Substitutions in a minibinder against a HigA antidote protein

The target is a HigA family addiction module antidote protein from Paenibacillus.

Target sequence: MSLSNQYKAGVAIPPGETIQEVIEDREITVIQLAKGIELHEELTKGLLTGKVRITPDIANRLEQFLEIGHSFWLNLERNYNETLLRLWDQNMAVNGGEGAE

Starting binder sequence: QSLEEIEEKLARIVDRRAIEGSKDYKGLLYLYQAVENALYGDEDSEDFLYFIYLGIKKILKSGEISEEVEEILEALSERHEKVREIAERLFSQ

Computed backbone of the complex, before any changes:
Amino acid sequence: MSLSNQYKAGVAIPPGETIQEVIEDREITVIQLAKGIELHEELTKGLLTGKVRITPDIANRLEQFLEIGHSFWLNLERNYNETLLRLWDQNMAVNGGEGAE
Amino acid sequence: QSLEEIEEKLARIVDRRAIEGSKDYKGLLYLYQAVENALYGDEDSEDFLYFIYLGIKKILKSGEISEEVEEILEALSERHEKVREIAERLFSQ
Repeated sequence: MSLSNQYKAGVAIPPGETIQEVIEDREITVIQLAKGIELHEELTKGLLTGKVRITPDIANRLEQFLEIGHSFWLNLERNYNETLLRLWDQNMAVNGGEGAE
Repeated sequence: QSLEEIEEKLARIVDRRAIEGSKDYKGLLYLYQAVENALYGDEDSEDFLYFIYLGIKKILKSGEISEEVEEILEALSERHEKVREIAERLFSQ
């Protein structure tokens, strides 16, 4: 849990973007990724677009196929979600719970 | 010097560069995530170093390393010898 006094970044990297960068660097296609992590292609595409969260099971599958530790993937997911929640809370405090304008 | 001071400096630089549209801000963001995880998350050195690797790689791809970015890399290298090794390896390529 981070301390509340410190300035925190207002941007975060979606975990799917990091997966995309890794497979592009390794010249792995989305179909090859889906086969390697043993998931359906639609679920795999959802990981890349951020529609599917990186669960512990998915993180383990990514580790086995890409040889990048499962905790790295879970840390990416956590950092992204915590940043989004912080930004949402900040927007609610500034706008009094109403939409932007 | 402290990891908390490095984290706050990184957070401010990242936000400024993201607003400016600078090419290196996502690399700096990976460095920021490394530091934040070291302070507040699991201290798995492999995770920390992989975030550092991704950050430095993206910064190098941006083609520009400013003085303030060099100061951050030196501060991280002073705290962690393997960060210096990663930087030296990537800069030599």

All structures and binding changes here come from computer evaluation of predicted interfaces, and none is measured.

What happens when the starting binder takes p.Glu8Ser, p.Leu29Ala and p.Gln33Lys? Glu8 rests on target Gln6 and Tyr7, Leu29 covers target Val11, Ala12 and Ile13, and Gln33 makes only glancing contacts.

Predicted affinity decreases sharply, so the starting sequence remains the working design. The binder shifts, and although Lys33 hydrogen-bonds to target Thr18, Ser8 and Ala29 hardly reach the target. Lost nonpolar packing may outweigh the new bond.

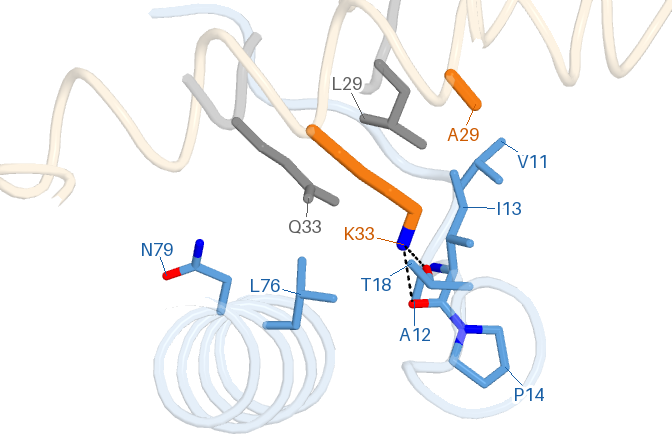
Binder p.Gln33Lys and p.Leu29Ala near target Ile13, Thr18 and Leu76, with old side chains gray, new ones orange and target residues blue. The close-ups each come from a single predicted structure, whose polar contacts are dashed; the text follows the consensus of the predictions, so the two can differ.

How does p.Glu8Ala fare with p.Tyr40Gln? Glu8 again lies against target Gln6 and Tyr7, while Tyr40 touches target Ser2 and hydrogen-bonds to Gln6.

The pair is predicted to boost binding, and this mutant becomes the working design. In a shifted pose, Ala8 only brushes the target, but Gln40 hydrogen-bonds to target Asn75, Arg78 and Asn79, and binder Gln33 bonds to target Thr18. An amide both donates and accepts hydrogen bonds, which may suit this polar patch, though neither substitution is tested alone.

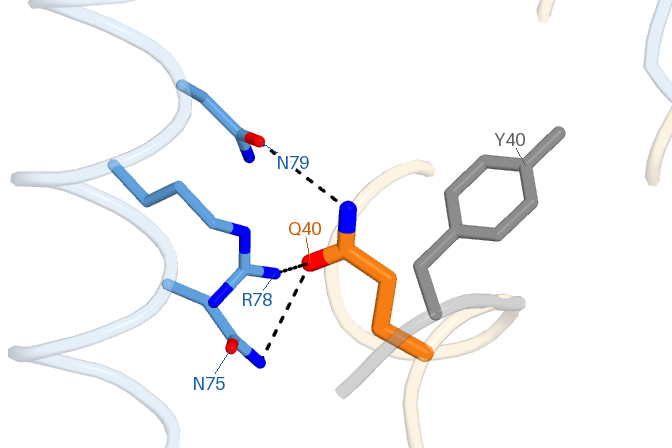
Binder p.Tyr40Gln beside target Asn75, Arg78 and Asn79, with the old binder laid onto the new pose.

What follows from p.Arg12Tyr, p.Leu29Val and p.Leu60Ile? Arg12 leans on target Tyr7 and Leu29 on target Ile13, while Leu60 has no lasting target contact.

Predicted affinity increases, and all three enter the working design. Tyr12 and Val29 keep the same partners, and Ile60 stays off the interface. Binder Ala8 also gains contact with target Asn5, and binder Tyr32 with target Ile13. An aromatic ring may fit target Tyr7 better than a flexible arginine does, but the credit belongs to the group.

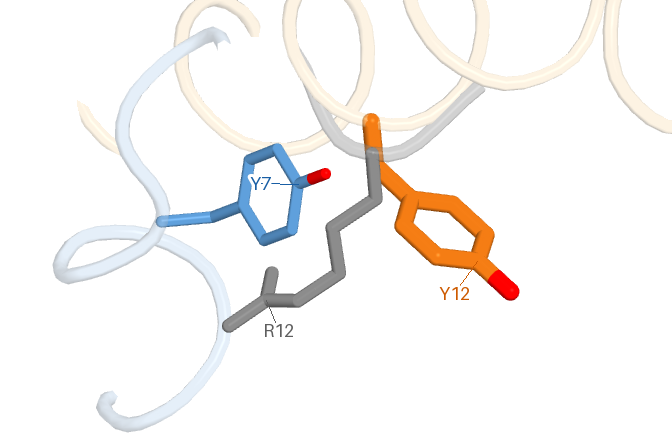
Binder p.Arg12Tyr next to target Tyr7.

What is the effect of p.Lys9Glu, p.Ala11Ser, p.Tyr12Arg and p.Phe51Met? Lys9 has no regular target partner, Ala11 meets target Tyr7 and Ala9, and Tyr12 also meets that tyrosine. Phe51 nestles among target Thr18, Val22, Ile68 and Phe72.

This mutant is predicted to destabilize the complex and is dropped. The pose moves, Glu9 remains out of contact, and Ser11 and Arg12 pack only against target Tyr7. Met51 retains just target Phe72, suggesting that a slender chain fills this hydrophobic patch less well than a ring.

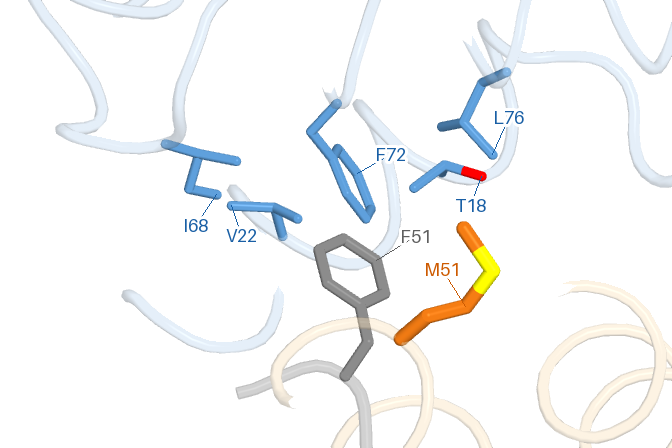
Binder p.Phe51Met among target Thr18, Val22, Ile68, Phe72 and Leu76.

How does the complex respond to p.Lys26Met and p.Glu36Gln? Lys26 makes no consistent target contact, whereas Glu36 presses against target Asn79 and hydrogen-bonds to it.

The substitutions are predicted to diminish binding, and the working design stands. Met26 merely grazes target Glu17, and Gln36 scarcely reaches target Asn79. Losing that hydrogen bond is a plausible cause, although the two effects cannot be separated.

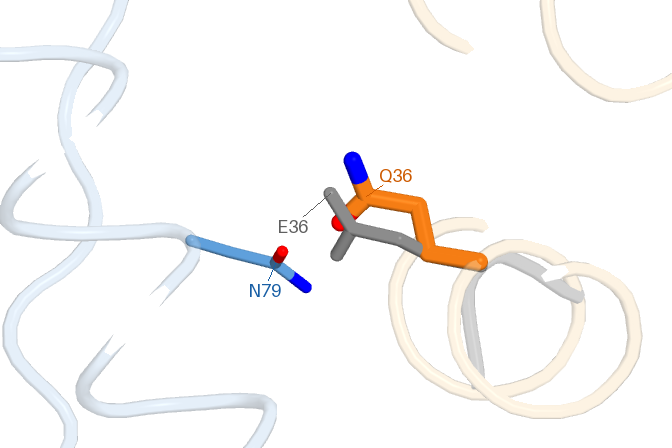
Binder p.Glu36Gln beside target Asn79.

What do p.Asp15Gly and p.Tyr30Gly do? Asp15 sits against a target loop, hydrogen-bonding to its Tyr7 and to the backbone of its Gly10 and Val11. Tyr30 lies on target Thr18 and Glu21.

They are predicted to destabilize the complex severely and are discarded. Both glycines are almost out of reach, the binder shifts, and its Tyr32 loses target Ala9 and Ile13. Glycine offers no side chain to replace these contacts and may also loosen the binder's helices.

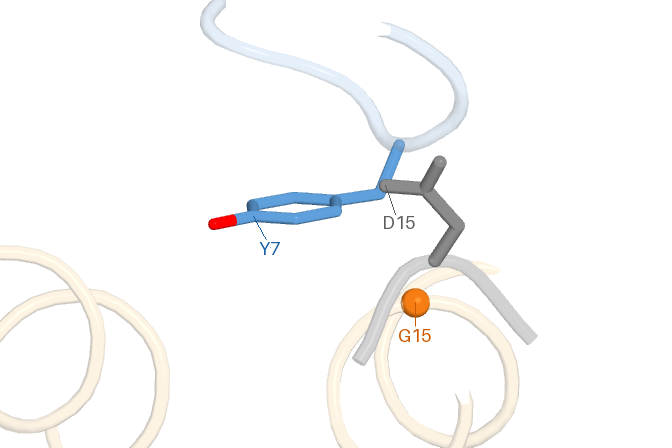
Binder p.Asp15Gly near target Tyr7, with the old binder laid onto the new pose.

What about p.Ala11Gly, p.Asp15Ser, p.Asn37Thr and p.Phe51His? Ala11 and Asp15 hold the target loop around Tyr7, Asn37 touches target Phe72 and bonds to Asn75, and Phe51 fills the hydrophobic patch.

Predicted affinity decreases greatly, leaving the working design unchanged. Gly11 skims the loop, Ser15 keeps only the bond to the target's Gly10 backbone, Thr37 disengages, and His51 retains only target Phe72. Smaller or more polar side chains probably weaken several anchors at once.

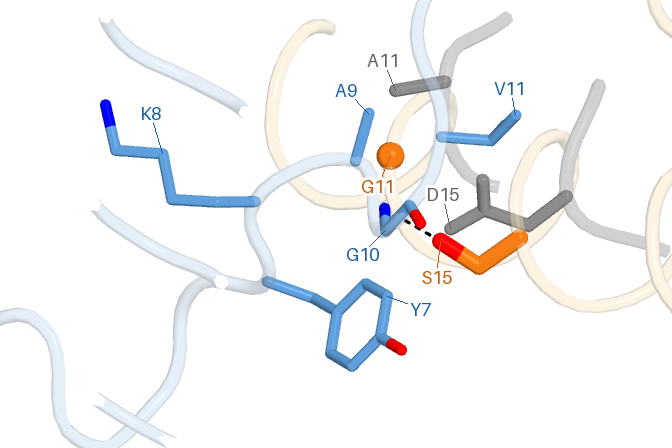
Binder p.Asp15Ser and p.Ala11Gly along the target stretch from Tyr7 to Val11.

How does a mutant with p.Glu4Pro, p.Tyr32His, p.Gln33Met and p.Asp47Glu compare? Glu4 brushes target Asn5, and Tyr32 covers target Ala9 and Ile13. Gln33 bonds to target Thr18 and touches Leu76, while Asp47 meets target Ile68 and Phe72 and bonds to the Gly69 backbone.

It is predicted to diminish binding strongly and is set aside. In the altered pose, Pro4 and His32 have no steady partners, Met33 lies on target Leu76 and Asn79, and Glu47 bonds to target Ser71 instead. Methionine cannot replace the amide's hydrogen bond and glutamate reaches farther than aspartate, so both may disturb the fit.

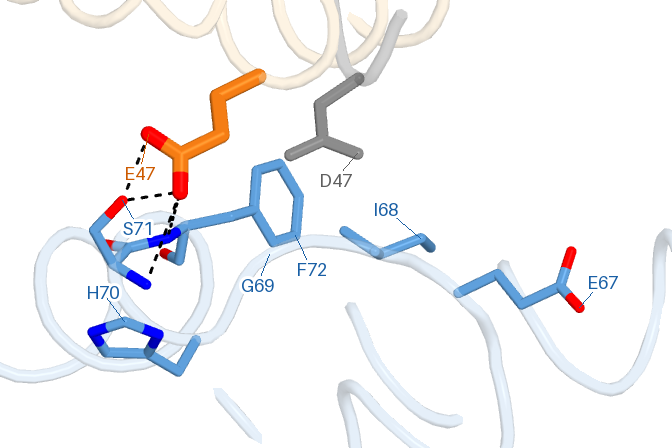
Binder p.Asp47Glu beside the target stretch from Glu67 to Phe72.

What comes of p.Glu5Asp, p.Ala11Leu, p.Tyr30Lys and p.Gln33Lys? Glu5 contacts target Asn5, and Ala11 target Tyr7 and Ala9. Tyr30 spans target Thr18 and Glu21, and Gln33 bonds to that same threonine.

A large decrease in predicted affinity rules this mutant out. Leu11 keeps alanine's partners, but Asp5 loses contact, Lys30 retains only target Glu21, and Lys33 only target Leu76. Releasing target Thr18 may contribute, as may the packing lost by binder Tyr32.

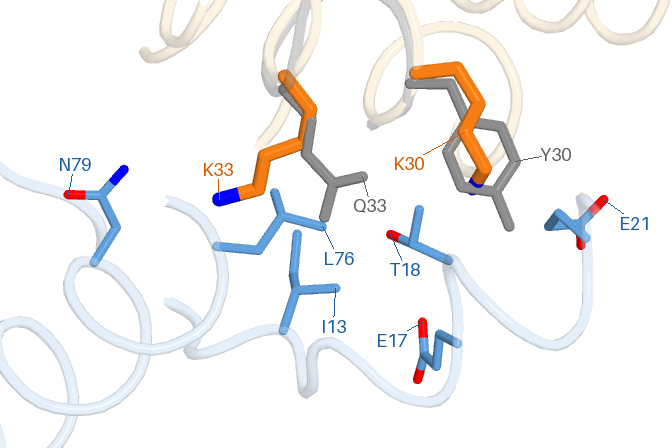
Binder p.Gln33Lys and p.Tyr30Lys near target Thr18, Glu21 and Leu76.

Where do p.Asp44Gln and p.Lys57Thr lead? Asp44, in a binder loop, lightly touches target Gly69, and Lys57 forms a salt bridge with target Asp25.

Predicted affinity is essentially unchanged, and the working design is kept. Neither new residue holds the target, but binder Lys26 gains a salt bridge to target Glu21. Either the original bridge is worth little, as is common for exposed charges, or the new one compensates.

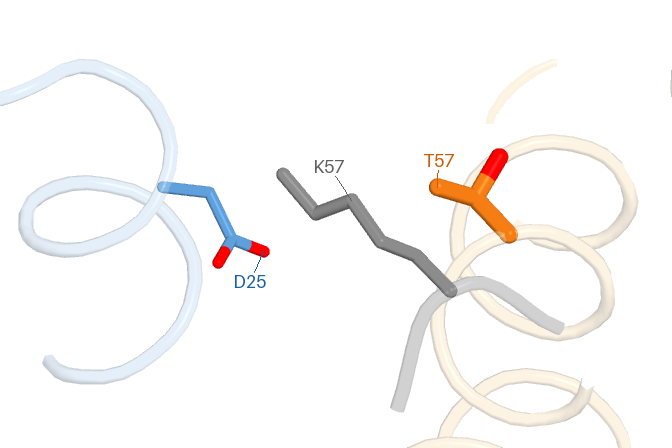
Binder p.Lys57Thr near target Asp25.

How do p.Ala8Tyr, p.Ala11Gly, p.Tyr30Asp and p.Asn37Phe play out? Both alanines touch target Tyr7, Tyr30 rests on target Thr18 and Glu21, and Asn37 bonds to target Asn75.

The combination is predicted to destabilize the complex and is not retained. Tyr8 spreads over target Asn5, Gln6 and Tyr7, and Phe37 over target Ser71, Phe72 and Asn75, while Gly11 makes little contact. Asp30 puts a negative charge near target Glu21, and that repulsion, together with lost hydrogen bonds, may outweigh the added packing.

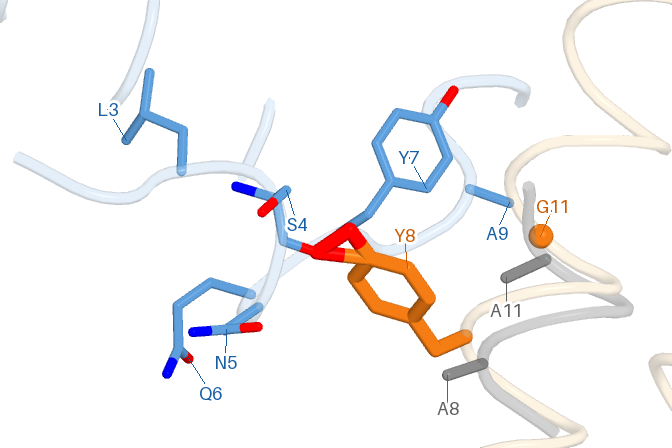
Binder p.Ala8Tyr and p.Ala11Gly near target Asn5, Gln6, Tyr7 and Ala9.

What results from p.Tyr25Asn, p.Tyr32Gly, p.Glu36Gln and p.Gln40Tyr? Tyr25 grazes target Val11 and Ile13, and Tyr32 covers target Ala9 and Ile13. Glu36 and Gln40 both bond to target Asn79, the latter also to target Arg78.

Predicted binding stays about level, so the working design remains. Asn25 and Gly32 lose touch, but Gln36 and Tyr40 both bond to target Asn79. Preserving those bonds may explain the tolerance, and neither Tyr32 nor Gln40 of the binder appears indispensable.

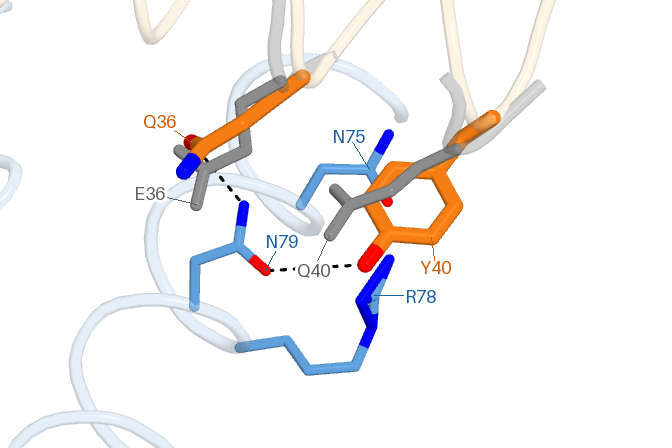
Binder p.Gln40Tyr and p.Glu36Gln beside target Asn75, Arg78 and Asn79.

What if the binder takes p.Asp15Gln, p.Gln33His and p.Tyr53Phe? Asp15 bonds to target Tyr7, Gly10 and Val11, Gln33 bonds to target Thr18, and Tyr53 just reaches target Asp25.

This mutant is predicted to diminish binding markedly and goes no further. The pose changes, Gln15 keeps only the backbone bond to target Gly10, His33 moves to target Asn79, and Phe53 makes no lasting contact. Polarity alone seems insufficient at binder positions 15 and 33, where shape and charge probably matter too.

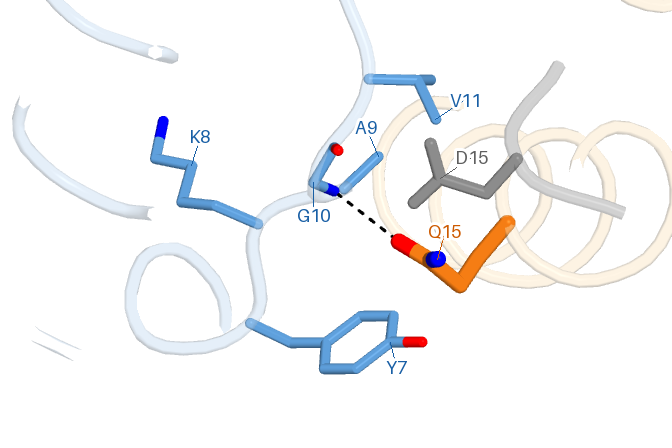
Binder p.Asp15Gln along the target stretch from Tyr7 to Val11.

How do p.Lys26Met, p.Tyr30Leu, p.Gly41Glu and p.Val69Phe affect the complex? Of the old residues, only Tyr30 steadily touches the target, at its Thr18 and Glu21.

Together they are predicted to stabilize the complex, and the mutant becomes the working design. Met26, Leu30 and the binder's existing Leu54 pack against target Glu21, Glu41 bonds to target Asn75, and Phe69 stays off the interface. Nonpolar packing along the glutamate's carbon chain and the added hydrogen bond could both help, but no substitution is isolated.

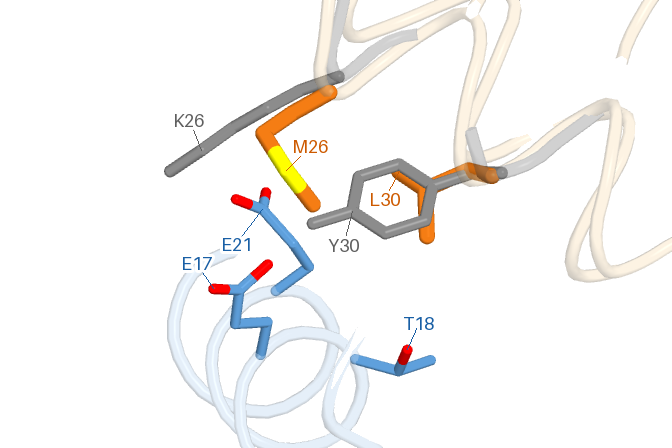
Binder p.Tyr30Leu and p.Lys26Met near target Glu17, Thr18 and Glu21.

What happens with p.Tyr12Phe, p.Leu30Glu, p.Lys58Glu and p.Glu71Gln? Tyr12 lies on target Leu3 and Tyr7, and Glu71 skims target Met1. Leu30 and Lys58 both contact target Glu21, the lysine through a salt bridge.

Predicted affinity decreases steeply, and the mutant is rejected. Its placement on the target is too uncertain to assign contacts. Repulsion is a reasonable guess, since Glu30 and Glu58 would both face target Glu21 in the earlier pose.

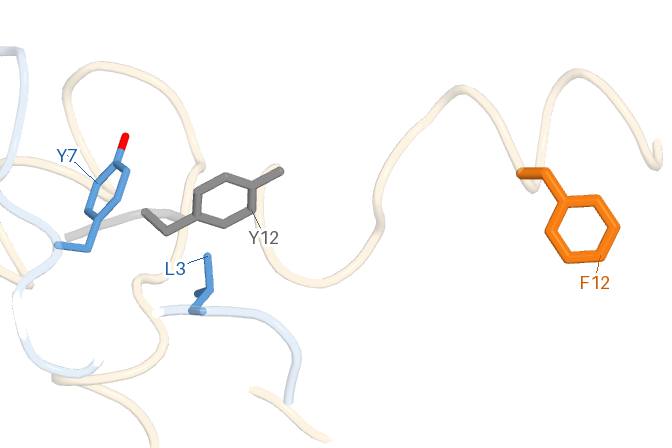
Binder p.Tyr12Phe near target Leu3 and Tyr7, with the mutant laid onto the earlier design's pose.

What do p.Ala8Gly, p.Glu41Gly, p.Phe51Tyr and p.Leu54Thr bring? Ala8 touches target Asn5, Glu41 bonds to target Asn75, Phe51 occupies the hydrophobic patch, and Leu54 spans target Glu21, Val22 and Asp25.

The set is predicted to destabilize the complex greatly and is not adopted. Gly8 hardly touches the target and Gly41 loses the hydrogen bond. Tyr51 and Thr54 both lose target Val22, suggesting that hydroxyl groups are a poor match for this nonpolar surface.

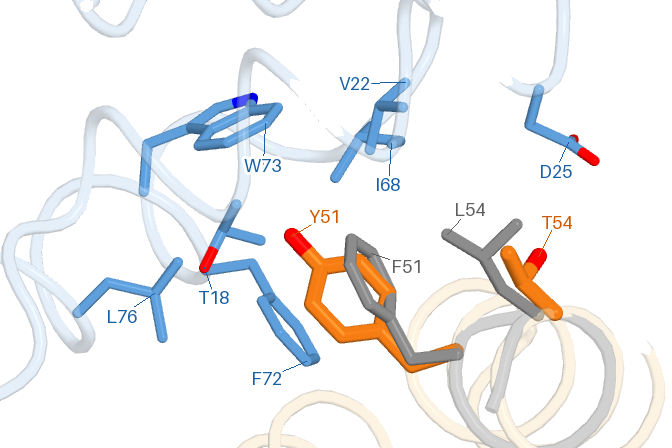
Binder p.Phe51Tyr and p.Leu54Thr among target Thr18, Val22, Asp25, Ile68 and Phe72.

The best design overall carries p.Glu8Ala, p.Arg12Tyr, p.Lys26Met, p.Leu29Val, p.Tyr30Leu, p.Tyr40Gln, p.Gly41Glu, p.Leu60Ile and p.Val69Phe. Its predicted affinity is far above that of the start, and its interface is modelled with confidence.

Final binder sequence: QSLEEIEAKLAYIVDRRAIEGSKDYMGLVLLYQAVENALQEDEDSEDFLYFIYLGIKKIIKSGEISEEFEEILEALSERHEKVREIAERLFSQ

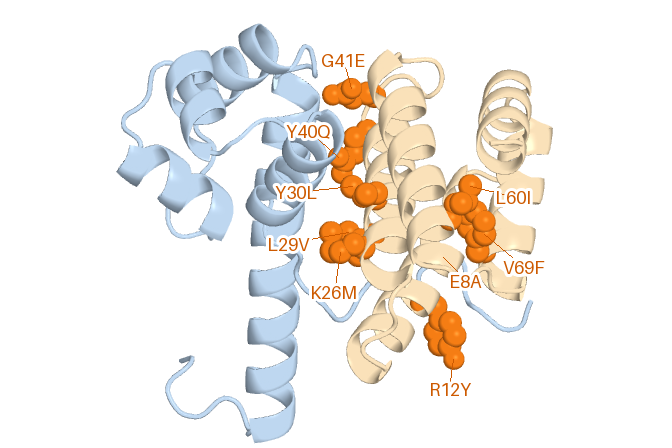
The whole final complex, with the target pale blue, the binder pale orange and side chains that differ from the start as orange spheres.

Because the substitutions come in groups, what this target wants at each position is an inference. Along the target loop from Tyr7 to Ile13, the predictions favor a binder with Asp15 for hydrogen bonds, supported by Ala8, Ala11, an aromatic Tyr12 and a nonpolar Val29. Across the target's helices, they favor binder Gln33 bonding to target Thr18, and hydrophobic Phe51 and Leu54 together covering target Val22, Ile68 and Phe72. Target Glu21 is best matched by nonpolar side chains at binder positions 26 and 30 with Lys58 nearby, and target Asn75 and Asn79 by hydrogen-bonding groups at binder positions 36, 37, 40 and 41. The predictions disfavor replacing binder Asp15, Gln33 or Phe51, putting glycine at the contact positions of the first helix, and placing negative charge opposite target Glu21.